# Designing a minibinder against the LeuA allosteric domain

The target is the allosteric (dimerisation) domain-containing protein of 2-isopropylmalate synthase LeuA, from an Actinomycetota bacterium.

Target sequence: MDNLVESQSVTKIENTIGEIDGIEAARIVANGDGIEEIHILSAPYKDVKRLGRDVESALIAKHGLAVDYRKISIAQVSAPQQPSANPSRLKLKSVSIETSGLSCRIGINLSYKEKDFEGVAQGASSSSGKKRLVAEATLKAIEKASSDTNFSLEGLETVSLGSRQGVCVCVNVLNDGIENCFTGSAIKNEGSENEAIVKAILAAVNRRFSLL

Starting binder: SDEEERRRRHLRLLLDGAVDKGERKLRETGDEELAAMLRMAIREGERLLSEADLDDPDDIEEVIGAIVQLERASR

A model of the two together, with the target as the first chain:
Amino acid sequence: MDNLVESQSVTKIENTIGEIDGIEAARIVANGDGIEEIHILSAPYKDVKRLGRDVESALIAKHGLAVDYRKISIAQVSAPQQPSANPSRLKLKSVSIETSGLSCRIGINLSYKEKDFEGVAQGASSSSGKKRLVAEATLKAIEKASSDTNFSLEGLETVSLGSRQGVCVCVNVLNDGIENCFTGSAIKNEGSENEAIVKAILAAVNRRFSLL
Amino acid sequence: SDEEERRRRHLRLLLDGAVDKGERKLRETGDEELAAMLRMAIREGERLLSEADLDDPDDIEEVIGAIVQLERASR
Repeated sequence: MDNLVESQSVTKIENTIGEIDGIEAARIVANGDGIEEIHILSAPYKDVKRLGRDVESALIAKHGLAVDYRKISIAQVSAPQQPSANPSRLKLKSVSIETSGLSCRIGINLSYKEKDFEGVAQGASSSSGKKRLVAEATLKAIEKASSDTNFSLEGLETVSLGSRQGVCVCVNVLNDGIENCFTGSAIKNEGSENEAIVKAILAAVNRRFSLL
Repeated sequence: SDEEERRRRHLRLLLDGAVDKGERKLRETGDEELAAMLRMAIREGERLLSEADLDDPDDIEEVIGAIVQLERASR
């Protein structure tokens, strides 16, 4: 197939591909009068085969280009380091929530160096109250896994990051009389905002936890 | 292996393309704050193109981060 492409057209085609949900980057290699290769970086946990079909469809619809699927290469951004492979990092094992009337009890179980640590918090079952209870329970579990270090939540925000929702936190870490604030974030996958809160806190703390 | 070399080439092409997009955006923008950020991101991307060890997982993560940063800033 003869795909006549000018350099301005290449940029426009790359921009079209980059607008597809789940695509982080696109690069076209064009030789002579045609597209030779399309290289794509996908967000983690996306269906790569579906993304490939979405790219093919967008090229036809917006640019009238039929590109051989064999010219499309998609690499996926690696998920964050697999928690179970590094025993010196805090890992989430479970989240438990018990609701009774207007109150709830949050339990967070973490693993560190092959030992389990549980933090518990209780309070009102309001939406904003639950978020703080999840954070409190997480920090209590972290304190049990640490020596002579105190943790407190400075801030927690739900944020929009492009087409996605996420959680950002700032955690104060007091150790040896010195206080530092660390930030962490996590994308809210289809599922629990509570898990995203825990993972954001773990991201903030794991940056330096093994040094404490 | 041939699979690892394809991955390395794939990432280099994406980073090179992201740097090119960042340079184009830098020439087009009148936003000085964006321009300053783009200059820093382009410099880091160029350093990674020349210095990154794409067999080292930490360097791979830096390259991926630079690609995403440049691509988003260039939109």

All structures here, and the effects of every sequence change, are inferred from computational predictions rather than measured.

## Binder helices 2 and 3 and the loop between them

The first mutant is Q69L, in binder helix 3, where the glutamine has no consistent contact with the target. The substitution is predicted to improve binding greatly. The leucine rests against target G166, and the binder settles into a new position in which its helix 2 also engages: M37 meets target E157 and T158, and M40 meets target G155. Glycine has no side chain, so it probably leaves a surface that a nonpolar group covers better than an amide does. Q69L enters the parent sequence, the best design so far, against which the next mutant is judged.

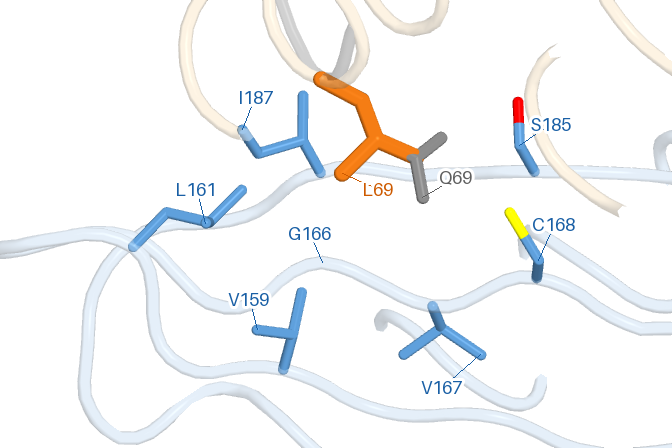
Q69L near target G166, V167 and C168, with the old binder laid onto the new pose, the old side chain in gray, the new one in orange and target residues in blue. Each close-up shows one of several predicted models, with close polar atoms joined by dashes; the text counts only contacts that most of the models share.

A52S alters a binder loop alanine that only grazes target R207. The change is computed to be neutral and is not kept. The serine finds no lasting partner, and although binder R24 now touches target T11, this loop position appears to contribute little.

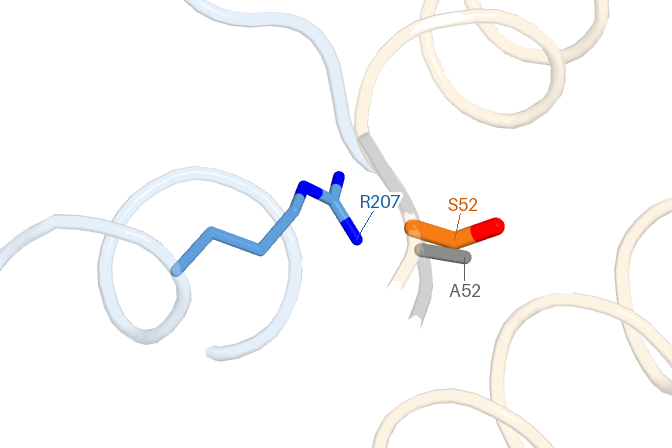
A52S beside target R207.

In helix 2, A36N replaces an alanine lying against target E157. Binding is predicted to be about the same, so the alanine stays. Asparagine keeps that contact without adding a hydrogen bond, which suggests room for a polar group but no reward for one.

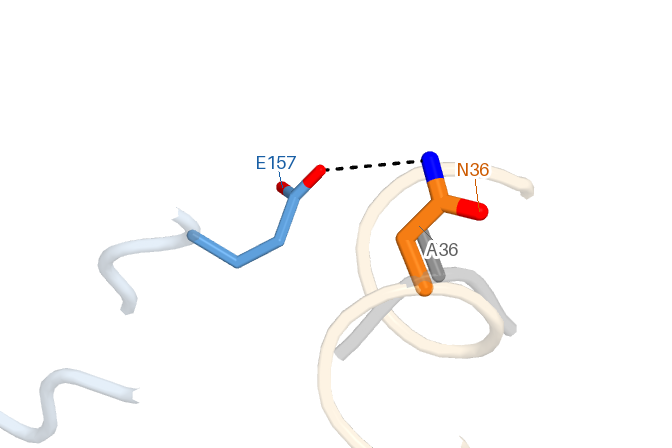
A36N beside target E157.

V68I lengthens a helix 3 side chain that touches target E24 and I187. This mutant is expected to be a stronger binder and becomes the parent sequence. Isoleucine holds both contacts and also reaches target L41, while binder R47 comes against target R207. The extra carbon probably fills space between the target's nonpolar side chains while preserving valine's branched shape.

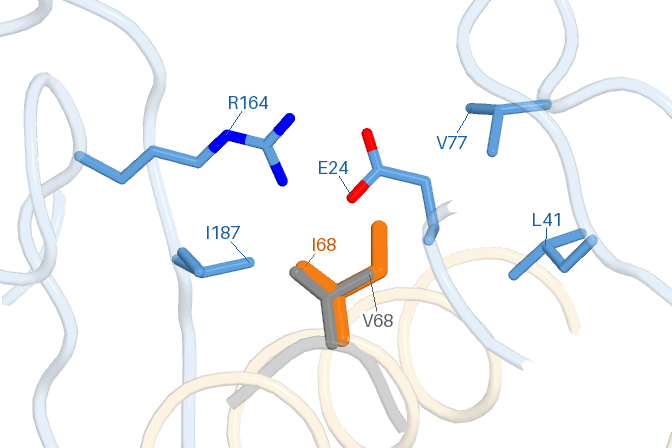
V68I among target E24, L41 and I187.

E33R reverses the charge of a helix 2 residue at the fringe of target E157. The computed effect is negligible, and the parent sequence is retained. The arginine does form a salt bridge with E157 and a hydrogen bond to the backbone of target T158, and binder E44 gains a backbone hydrogen bond with target T183. Exposed polar pairs compete with water, which may explain why these bring no net benefit.

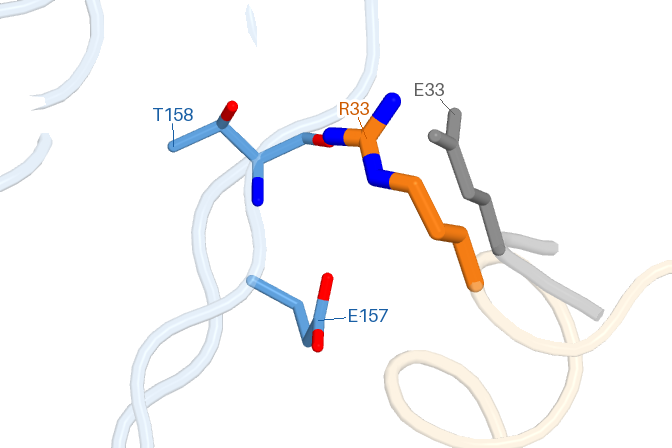
E33R with target E157 and T158.

Back in helix 3, A66V enlarges a residue that just brushes target S185. It is predicted to leave binding essentially unchanged and is set aside. Valine gets no firmer hold on S185. Elsewhere, binder E44 trades a hydrogen bond with target T183 for bonding to S185, binder M40 reaches T183, and binder R75 loses its bond to the backbone of target E24. These shifts may simply offset one another.

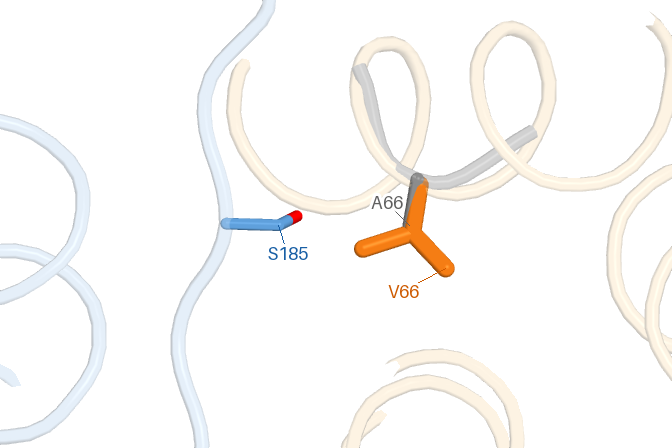
A66V next to target S185.

## Binder helix 1 and charged positions around the interface

L14V shortens a helix 1 leucine that lies across target A25, A26 and H39. The mutant is expected to bind about as well as the parent sequence and is not adopted. Valine keeps only the H39 contact, so reaching the alanines seems dispensable.

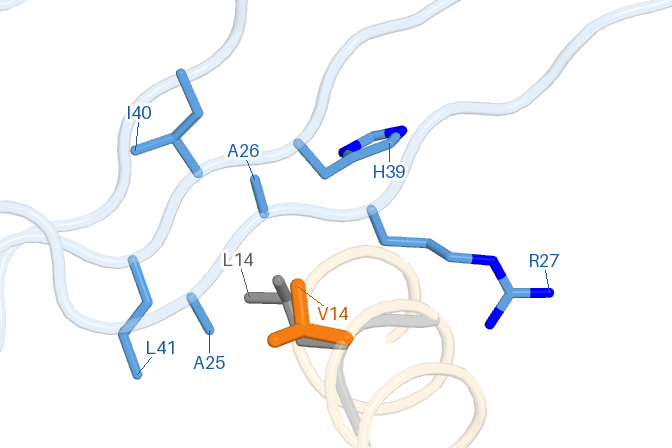
L14V facing target A25, A26 and H39.

L14T puts a polar residue in place of the same leucine. This substitution is computed to be neither favorable nor unfavorable, and leucine remains. Threonine, like valine, touches only target H39. Together, the two mutants suggest that this position needs neither a long side chain nor a strictly nonpolar one.

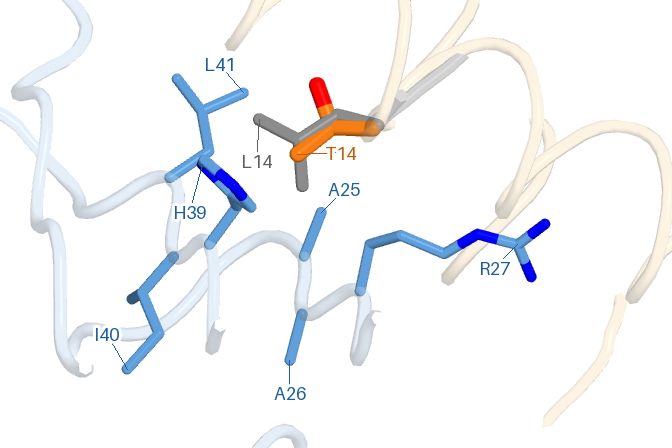
L14T facing target A25, A26 and H39.

E51D shortens an acid in helix 2 that forms salt bridges with target R207 and R208, plus a backbone hydrogen bond with R207. Predicted binding hardly moves, and the glutamate is kept. Aspartate pairs only with R208, and binder R47 now sits close to that like-charged residue. A negative charge with less reach is apparently sufficient here.

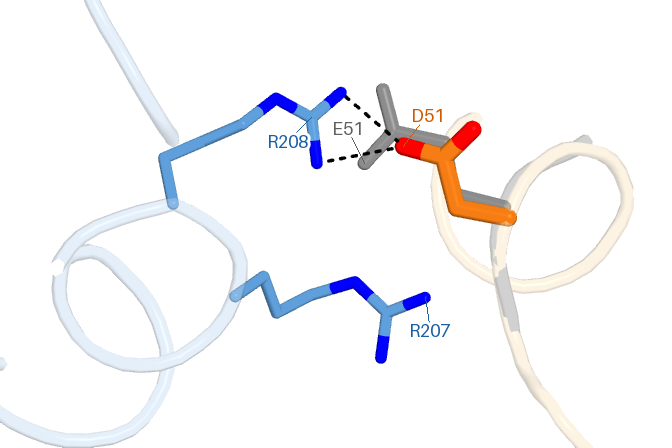
E51D with target R207 and R208.

E71K reverses a charge in helix 3, where the glutamate leans on target A25. It is predicted to impair binding severely and is discarded. Lysine still touches A25, but binder K21 loses its packing and salt bridge with target E14 and its hydrogen bond to the backbone of target A26, bonding to target N15 instead. One plausible reading is that E71 helps position K21, whereas a second lysine repels it. A substitution can thus keep its own contact while disturbing those of another residue.

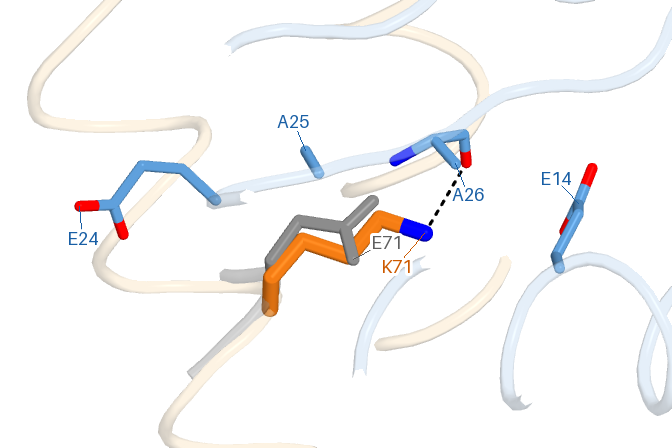
E71K near target E14, E24, A25 and A26.

## Binder side chains facing the target's strands

L69M revisits the helix 3 leucine that covers target G166. The mutant is expected to be a weaker binder, so leucine is retained. Methionine touches more of the target, adding V167, C168 and S185. However, binder M37 loses target V167, binder R47 loses target R207, and binder R75 loses its hydrogen bond to the backbone of target E24. The longer, more flexible chain may compete with M37 for space. With leucine ahead of both glutamine and methionine, the site seems to prefer a compact, branched hydrocarbon.

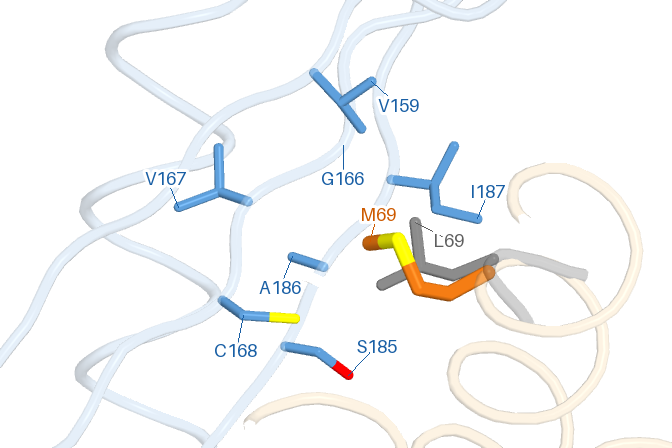
L69M among target G166, V167, C168 and S185.

In helix 1, L13T replaces a leucine in contact with target V29 and H39. No appreciable change in binding is predicted, and the substitution is dropped. Threonine keeps H39 and exchanges V29 for target R27, perhaps an even trade.

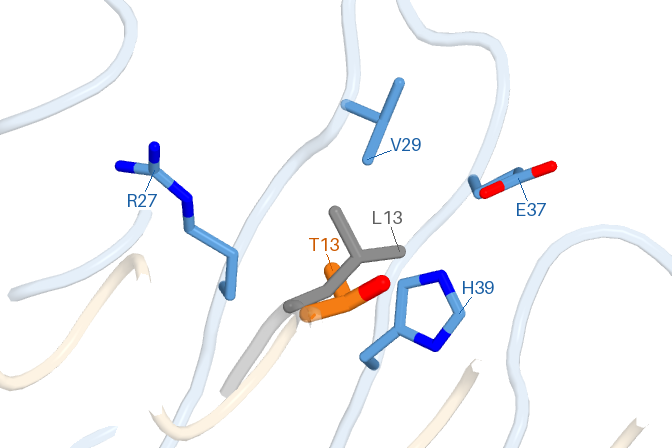
L13T near target R27, V29 and H39.

A41R introduces a long, charged side chain in helix 2, where alanine sits just within reach of target C168. The substitution is computed to be strongly unfavorable and is rejected. The arginine makes no stable contact, and the binder moves on the target: binder A36 and M37 both lose target E157, and M37 also loses T158. There is probably too little room for arginine when helix 2 lies flat against these strands.

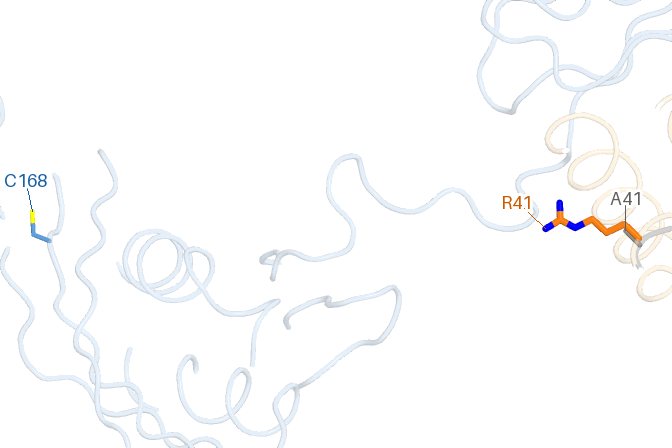
A41R beside target C168.

R43K exchanges a helix 2 arginine that touches target T183 and hydrogen bonds to the backbone of target C181. The mutant is expected to be a comparable binder, leaving the parent sequence as it is. Lysine keeps T183 but loses the hydrogen bond, while binder R24 picks up target T11. The bond to C181 therefore looks nonessential.

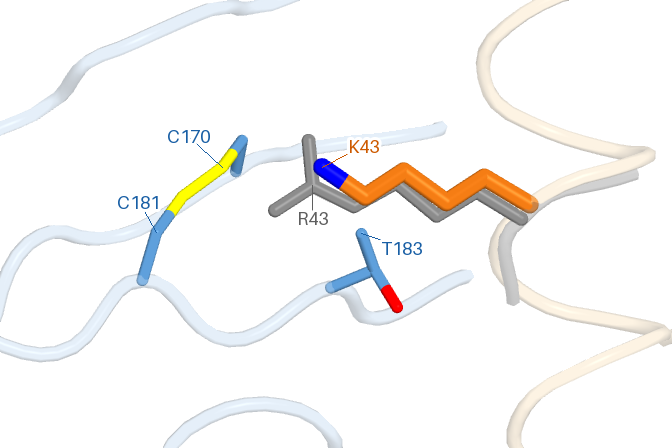
R43K with target C181 and T183.

I64Q places a polar residue in helix 3, where isoleucine contacts target V77. It is predicted to improve binding and is carried forward. Glutamine keeps V77, reaches target L41 and hydrogen bonds to the backbone of target S78. Its methylene groups probably supply the nonpolar contact, while its amide satisfies a backbone group that isoleucine cannot.

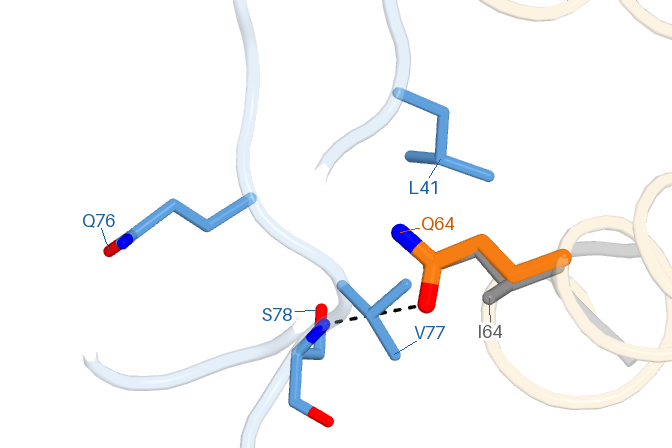
I64Q among target L41, V77 and S78.

## The assembled interface

The best design overall is I64Q/V68I/Q69L. It is expected to be a much stronger binder than the starting sequence, and its interface is modelled with confidence.

Final binder: SDEEERRRRHLRLLLDGAVDKGERKLRETGDEELAAMLRMAIREGERLLSEADLDDPDDIEEVQGAIILLERASR

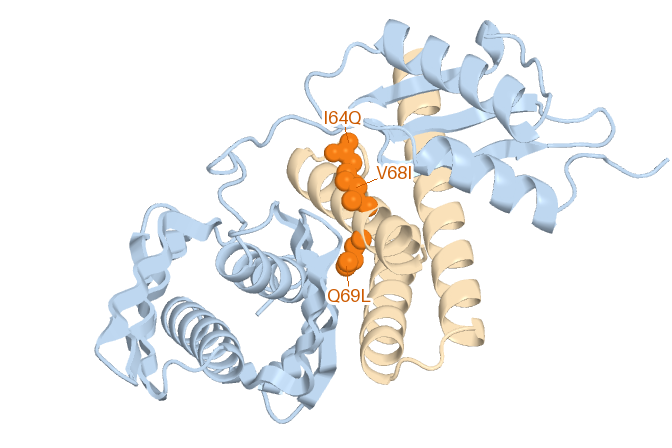
The final complex, with the target in pale blue, the binder in pale orange and the side chains that differ from the start as orange spheres.

The predictions favor a closely fitted helix 3. Binder position 69 does best with leucine over target G166, and position 68 with isoleucine against target E24 and I187. Position 64 favors glutamine, which combines contact with target L41 and V77 and a hydrogen bond to the S78 backbone.

Helix 2 lays M37 and M40 across the target strands around E157 and C168, and binder position 41 is best left small. In helix 1, binder H10 bonds to target H39 and I40, while R9, D16 and K21 pair with target E37, R27 and E14. The binder's acidic D58, D59 and E62 meet target R89. Apart from position 41, these residues were not varied, so their importance is inferred from the modelled structure. Binder positions 13, 14, 33, 36, 43, 51, 52 and 66 tolerate the substitutions tried without a predicted gain.

The predictions argue against arginine at binder position 41, lysine in place of E71, and methionine or glutamine at 69. They also caution against valuing a side chain by its own contacts alone, since every unfavorable substitution here costs contacts made by other binder residues.